# Reading an antibody interface, change by change

The starting design was an antibody Fv that sat across a mostly helical face of its target, a dinitrogenase iron-molybdenum cofactor biosynthesis domain-containing protein from Desulfurobacteriaceae.

Target: MKIAVPVTEDKRETEVTEFGRAPFFAIIEENNVRFVKNPGSEASSGAGVKASQFIINEGVEKVILKKPAGPHASSALEQAGIKVEIREGLKTLNEIF

Starting design: VH: QVQLQQSGPRLVRPSQTLSLTCAISGDSVSARLSIWSWIRQSPSRGLEWLGRTVSGTSWKNYYAVSVKSRITVNPDTSRNQFTLQLNSVTPEDTALYYCARGNPLFSFLGGLFYWGQGTLVTVSS VL: QSALTQPASVSGSPGQSITISCTGTSSDIGAIDYVSWYQQHPDKAPKVLLYDVSKRASGVSSRFSGSKSGNTASLTISGLQAEDQADYHCSSSASPNELVFGGGTKLTVL

The predicted pose of the binder on its target:
């Protein structure tokens, strides 16, 4: 299962942050983690939608968020069949492993 | 090359159901994350989006509020097509009807990249 | 009445630039970058020119450009040509699940 997590830094010890403007996504497949820049992070507007389009194009099956994405981003993820798991209190990427 | 070919009746009586078909060539109607839409055009209302069906792990349908109680959009995977049914039509449903396809790799919910040729449907006695 | 407001008509001379506006609300154009523009010649289906505010569809001339400020999207056609005479429609997501169109603009090339 390919999972994406919005994060602040491109390293394993990173903090989790909000979906649309996160600097990076951590992409988790089986035992592997890679970090990719989020094109939504520098968007003048529509950051959540731009992040959602990127997630769709990456073939992500699930996102793990500390809080819900905005309504348009949430709708795009839902319509694309991407599962959204909300973990209240999630602080660091290491908590997911 | 994806192409959309429309068919259906040109005259429908008031209170009946308008049914249109959009046949697809060059791709499968069930191609992952495909967005299949119906739009109509009239002098009084211009272009009006009616609804869509989205291929995913399951089919999901989204309809314009103005027609939500009367509309159904269905894929037909065996014939590689999708259909519009609009119930209880009135003369105000007279319009040029188009089917169209989005492109999820460019803009999942944004642009309509492929259009059928159009079908003029008249609703009258 | 259309959900998005466009001028009914605009005109220009060959070689000039023209701009067509598309005004919505903070709930559609102001909230999201799913703005598209379509060109429609008489008796033809609409053809997408731009998507996501400013991205050109395949094969569309760089004479067509798009922008957005606040609740207003704009289509600019530079180097106006006779074949640009057509109707132009804008669209946007209006709610998470709906798509809305402007009323359309007839461009006349004088």
């Amino acid at each position: 299962m390919k999972i994406a997590v919005p994060v602040t830094e491109d390293k394993r010890e990173t903090e989790v942050t909000e979906f649309g403007r996160a600097p990076f996504f951590a992409i988790i497949e089986e035992n592997n983690v890679r970090f990719v820049k989020n094109p939504g992070s520098e968007a003048s507007s529509g950051a959540g939608v731009k992040a959602s389009q990127f997630i769709i194009n990456e073939g992500v099956e699930k996102v793990i968020l500390k809080k819900p994405a905005g309504p348009h981003a949430s709708s795009a993820l839902e319509q694309a069949g991407i599962k959204v798991e909300i973990r209240e209190g999630l602080k660091t990427l290491n908590e997911i492993f | 090359q994806v192409q959309l070919q429309q068919s259906g009746p040109r005259l429908v009586r008031p209170s009946q159901t308008l049914s249109l078909t959009c046949a697809i060539s060059g791709d499968s109607v069930s191609a992952r994350l495909s967005i299949w839409s119906w739009i109509r055009q009239s002098p009084s209302r211009g272009l009006e989006w009616l609804g869509r069906t989205v291929s995913g792990t399951s089919w999901k349908n989204y309809y314009a509020v103005s027609v939500k109680s009367r509309i159904t959009v269905n894929p037909d995977t065996s014939r590689n097509q999708f259909t519009l049914q609009l119930n209880s039509v009135t003369p105000e449903d007279t319009a040029l009807y188009y089917c169209a396809r989005g492109n999820p790799l460019f803009s999942f919910l944004g642009g309509l990249f492929y259009w059928g040729q159009g079908t003029l449907v008249t609703v009258s006695s | 009445q259309s959900a998005l407001t466009q001028p009914a008509s605009v005109s220009g001379s060959p070689g000039q630039s023209i701009t067509i506006s598309c005004t919505g609300t903070s709930s559609d154009i102001g909230a999201i970058d799913y703005v598209s523009w379509y060109q429609q010649h008489p008796d033809k289906a609409p053809k997408v020119l731009l998507y996501d505010v400013s991205k050109r569809a395949s094969g569309v001339s760089s004479r067509f450009s798009g922008s957005k400020s606040g609740n207003t999207a704009s289509l600019t056609i530079s180097g106006l040509q006779a074949e640009d005479q057509a109707d132009y429609h804008c669209s946007s997501s209006a709610s998470p699940n709906e798509l809305v169109f402007g009323g359309g603009t007839k461009l006349t090339v004088l």

Antibody residues are marked HC (heavy chain) or LC (light chain), and unmarked residues belong to the target. Numbering is sequential along each chain.

The third HC loop made backbone hydrogen bonds to Gln53 and Asn57, with HC Phe108 resting against Ile56, Gln79 and Ala80. The first LC loop covered Ser45, Val49 and His72, while the third reached Pro71, Ser75 and Gln79.

All structures and outcomes here were computed, with nothing measured in a lab. Each design was compared with its parent, the best design up to that point.

## The polar contacts

The first design combined HC R52L, P104A and L105Y. HC Arg52 had hydrogen-bonded to Gln79, and the backbones of HC Pro104 and HC Leu105 to Gln53 and Asn57, respectively. It was predicted to bind far more weakly, and the model could not place it reliably. Leucine cannot replace arginine's hydrogen bond, though any of the changes may have contributed.

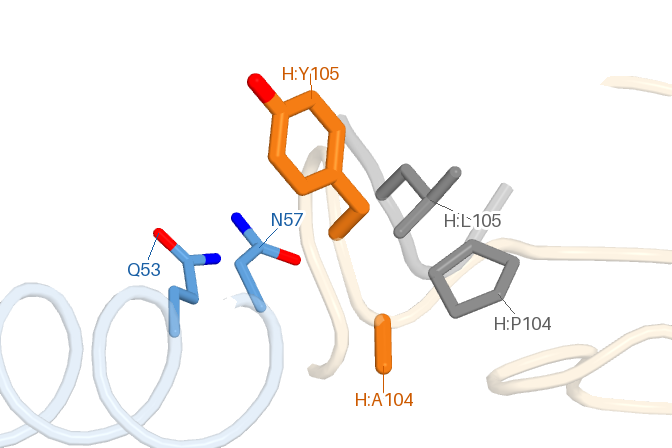
HC L105Y and P104A near Gln53 and Asn57, with old side chains gray, new ones orange and target residues blue. Throughout, dashed lines are the polar contacts of just the one model drawn; some don't hold up in repeat predictions, and the text doesn't count them.

LC D33T replaced an aspartate that lay against Ser45 and hydrogen-bonded to it. The modelled interaction got much weaker, leaving no dependable pose. Threonine is branched and uncharged, so aspartate's shape or charge probably mattered.

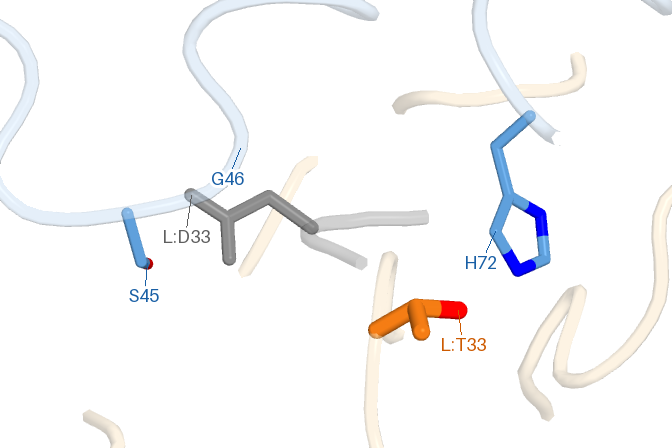
LC D33T, overlaid on the parent's pose, with Ser45, Gly46 and His72.

Next came HC S107T with LC S95Q and N97Q. The serines had only grazed Gln53 and His72, respectively, while LC Asn97 hydrogen-bonded to Ser75 and Gln79. This design badly underperformed in silico, and its placement was uncertain. Glutamine's extra length may have spoiled the asparagine's bonding geometry, but that change was not tested alone.

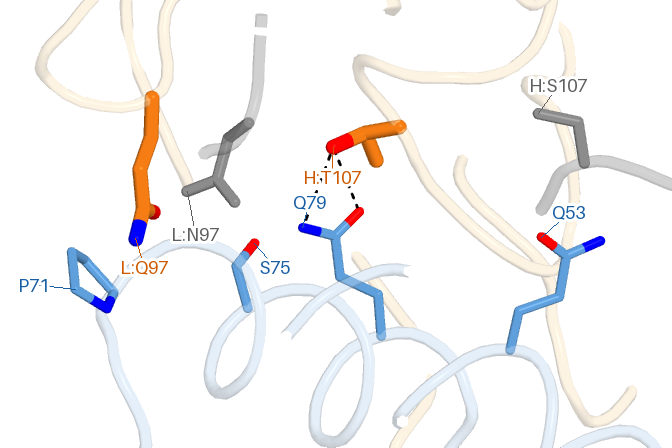
LC N97Q and HC S107T among Gln53, Pro71, Ser75 and Gln79.

## Along the helix from Val49 to Asn57

HC L105K and F106L altered a leucine whose backbone bonded to Asn57 and a phenylalanine that brushed Gln53. The pair was predicted to bind more tightly and became the parent. Both positions kept their contacts, which therefore do not explain the gain. Less greasy side chains may have suited this lightly packed stretch.

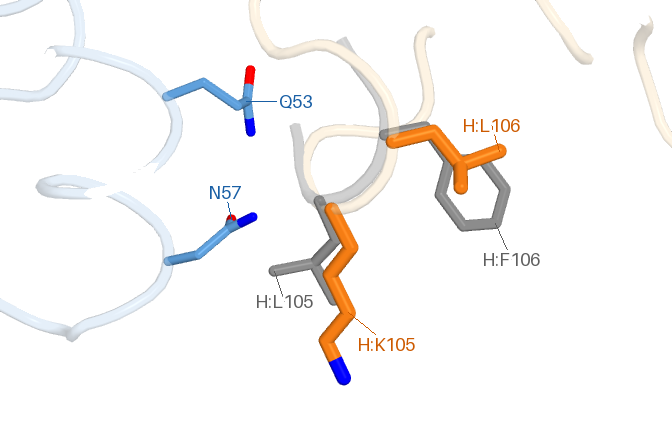
HC L105K and F106L beside Gln53 and Asn57.

HC L106F put phenylalanine back near Gln53, while LC I32V shortened an isoleucine touching Val49 and His72. By the model, binding became less likely. The valine reached only His72, the phenylalanine still skimmed Gln53, and HC Lys105 lost its bond to Asn57. Either change could have been responsible.

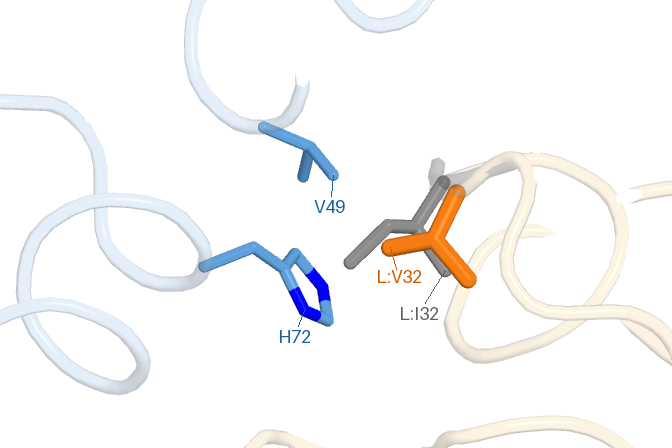
LC I32V with Val49 and His72.

LC D33M, Y34G and N97P came together. In the parent, the aspartate held Ser45 and formed a salt bridge with Lys50, the tyrosine leaned on Val49, and the asparagine bonded to Ser75 and Gln79. Predicted binding was far weaker, with no trustworthy pose. Removing a charge, a ring and an amide at once probably stripped away too much of the LC's grip.

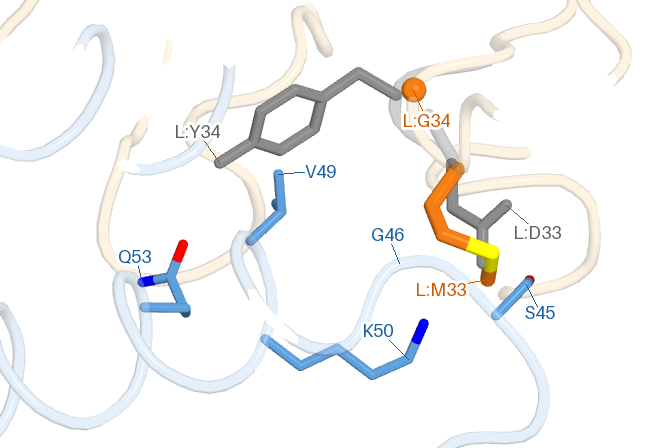
LC D33M and Y34G, overlaid on the parent's pose, with Ser45, Gly46, Val49, Lys50 and Gln53.

HC F108V shrank a residue that touched Ile56, Gln79 and Ala80 and bonded to Gln53 through its backbone. The modelled interaction was about as strong as before, and the parent stayed. Valine kept the bond and nestled against Gln53, Ile56 and Ala76. New contacts from the other HC loops may have offset those lost elsewhere.

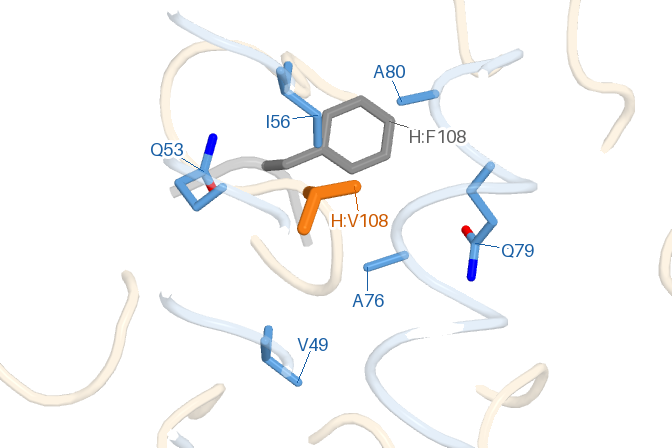
HC F108V amid Val49, Gln53, Ile56, Ala76, Gln79 and Ala80.

LC Y34L exchanged the tyrosine on Val49 for leucine. It outperformed the parent in silico and was carried forward. Leucine still met Val49, while LC Ile32 let go of that residue and HC Leu109 left Gln79. A compact aliphatic side chain may fit better beside valine, though the contacts alone do not show why.

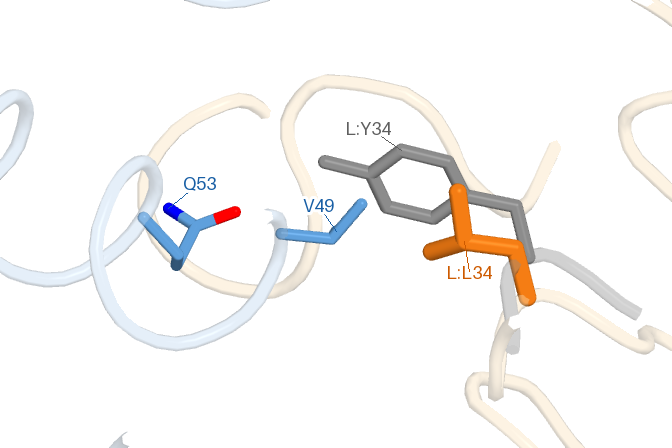
LC Y34L next to Val49 and Gln53.

## The HC loops around Gln79

HC V54L and K105E changed a valine at the fringe of Gln79 and the lysine whose backbone held Asn57. The design was predicted to bind more weakly. Leucine settled against Gln79 and glutamate kept the backbone bond, but HC Lys60 lost Glu78 and Gln79, and LC Pro96 lost Pro71. The larger leucine may have displaced HC Lys60, or the charge reversal may have been unfavorable.

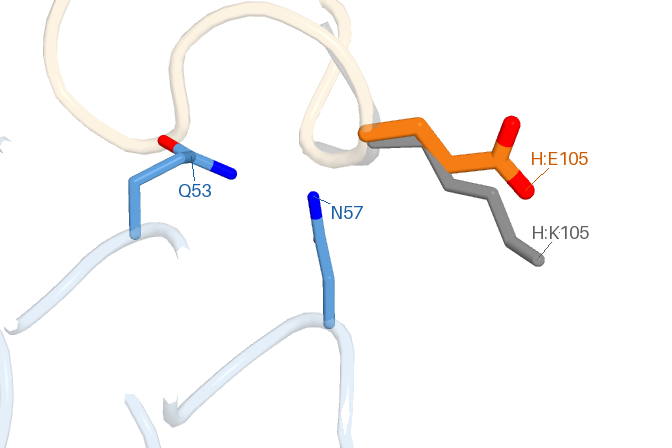
HC K105E with Gln53 and Asn57.

HC S55Y and T57V, at positions without steady target contact, were joined by HC P104L, where proline's backbone bonded to Gln53. The modelled interaction got stronger, making this the new parent. Leucine kept that bond and added packing against Gln79 and Ala80, valine reached Gly81, and tyrosine found no lasting partner. HC Phe108 gave up Gln53 and Ile56 and met Val49. Added nonpolar contact around the helix end plausibly helped, although no single change can take the credit.

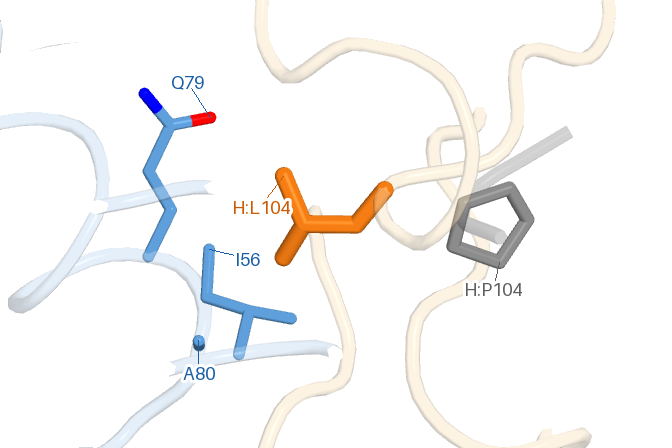
HC P104L with Ile56, Gln79 and Ala80.

## The LC loops around His72

LC G30T added a side chain where glycine had scarcely met Ser45. Predicted binding was essentially unchanged, and the change was not kept. Threonine touched His72 as LC Ile32 withdrew from it, suggesting a trade of contacts.

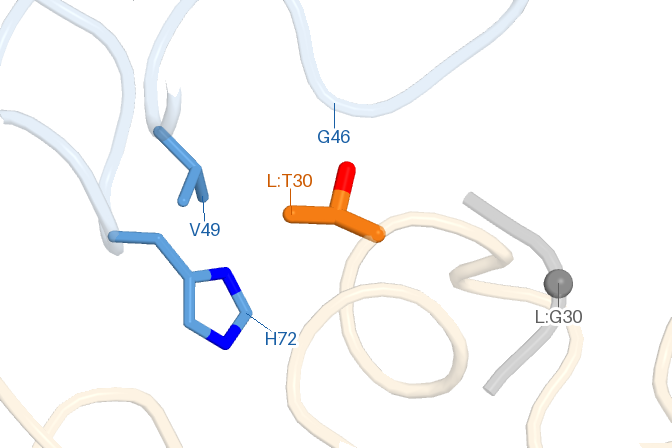
LC G30T with Gly46, Val49 and His72, the parent overlaid on the new pose.

LC S93Q lengthened a serine that hydrogen-bonded to His72 in this parent. The result underperformed in silico. Glutamine lay against the histidine without bonding to it, so the short hydroxyl probably matched that distance better.

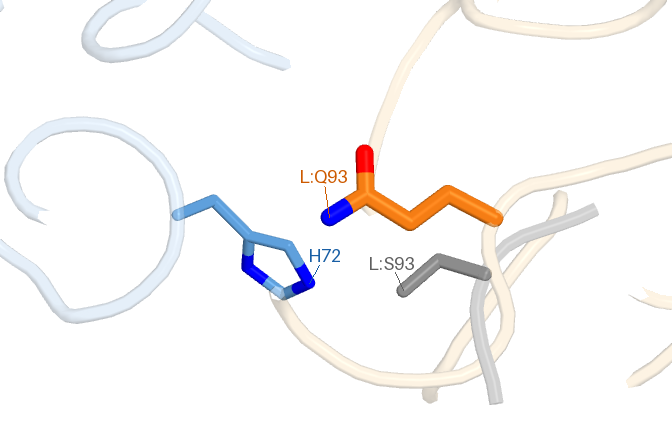
LC S93Q beside His72.

## The HC loops near Gln53 and Ile56

HC L106G removed a side chain at a position in only glancing contact with Gln53. The model rated this design less likely to bind. Glycine stayed just as peripheral, and neighboring HC Lys105 lost its bond to Asn57. Extra backbone flexibility may have loosened the loop.

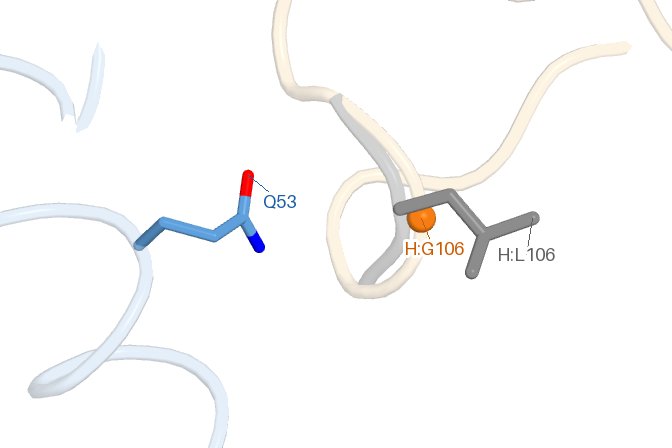
HC L106G near Gln53.

HC L33W was paired with LC P96N. The leucine had rested on Ile56 and Ala80, while the proline touched Pro71 and His72 and bonded to Ser75 through its backbone. The modelled interaction weakened sharply. Tryptophan met Ile56 and Gly59, and asparagine made no stable contact. Extra bulk on one side, lost proline contacts on the other, or both could account for this.

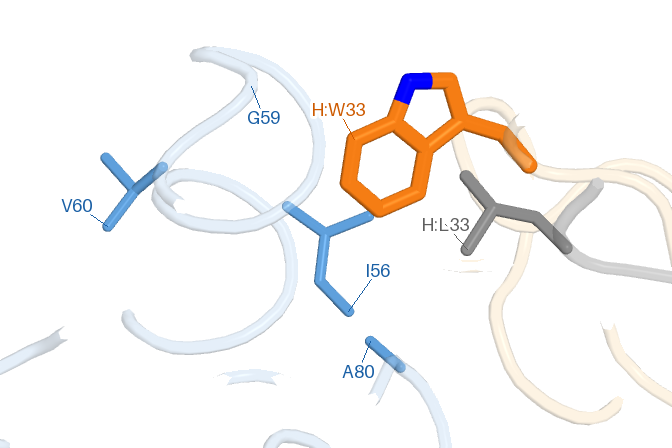
HC L33W among Ile56, Gly59, Val60 and Ala80.

HC L33G, K105I and S107I replaced that same leucine, the lysine whose backbone now bonded to Gln53 and Asn57, and a serine skirting Gln53. Binding was predicted to be much weaker, and the pose shifted. Glycine hardly reached Ile56, HC Ile105 touched Ile56 and kept only the Gln53 bond, and HC Ile107 stayed marginal. Losing the leucine's packing was a plausible cause, though it was not isolated.

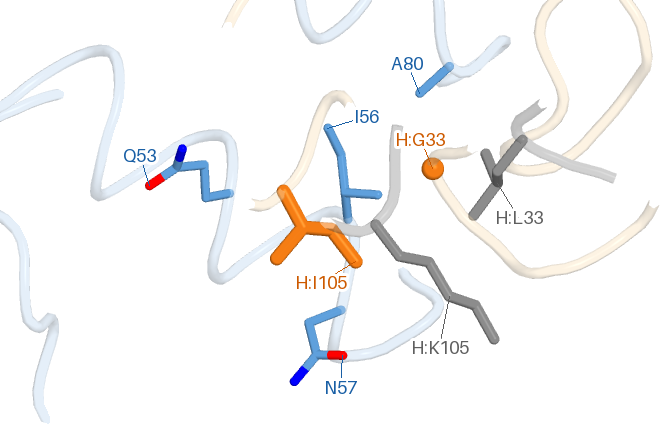
HC K105I and L33G with Gln53, Ile56, Asn57 and Ala80.

## The whole interface

The best design carried HC S55Y, T57V, P104L, L105K and F106L, plus LC Y34L. It far outperformed the start in silico, with a confidently modelled interface.

Final design: VH: QVQLQQSGPRLVRPSQTLSLTCAISGDSVSARLSIWSWIRQSPSRGLEWLGRTVYGVSWKNYYAVSVKSRITVNPDTSRNQFTLQLNSVTPEDTALYYCARGNLKLSFLGGLFYWGQGTLVTVSS VL: QSALTQPASVSGSPGQSITISCTGTSSDIGAIDLVSWYQQHPDKAPKVLLYDVSKRASGVSSRFSGSKSGNTASLTISGLQAEDQADYHCSSSASPNELVFGGGTKLTVL

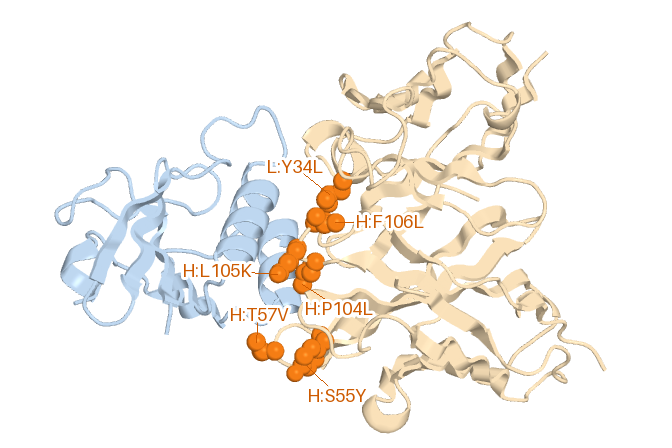
The final complex, with the target pale blue, the antibody pale orange and side chains that differ from the start as orange spheres.

Against this target, the predictions favored short polar side chains on the light chain: LC Asp33 for Ser45 and Lys50, LC Ser93 for His72 and, less certainly, LC Asn97 for Ser75. They also preferred leucine to tyrosine at LC 34, and to glycine at HC 106.

Evidence from combined changes pointed to medium-sized nonpolar residues at HC 33 and HC 104 around Ala80, proline at LC 96 against Pro71 and His72, and lysine at HC 105, whose backbone held Gln53 and Asn57. HC 108 accepted phenylalanine or valine in the parent where both were compared. By the model, the things to avoid were removing the LC aspartate, lengthening the short hydrogen-bonding side chains, and putting glycine in place of the HC leucines tested.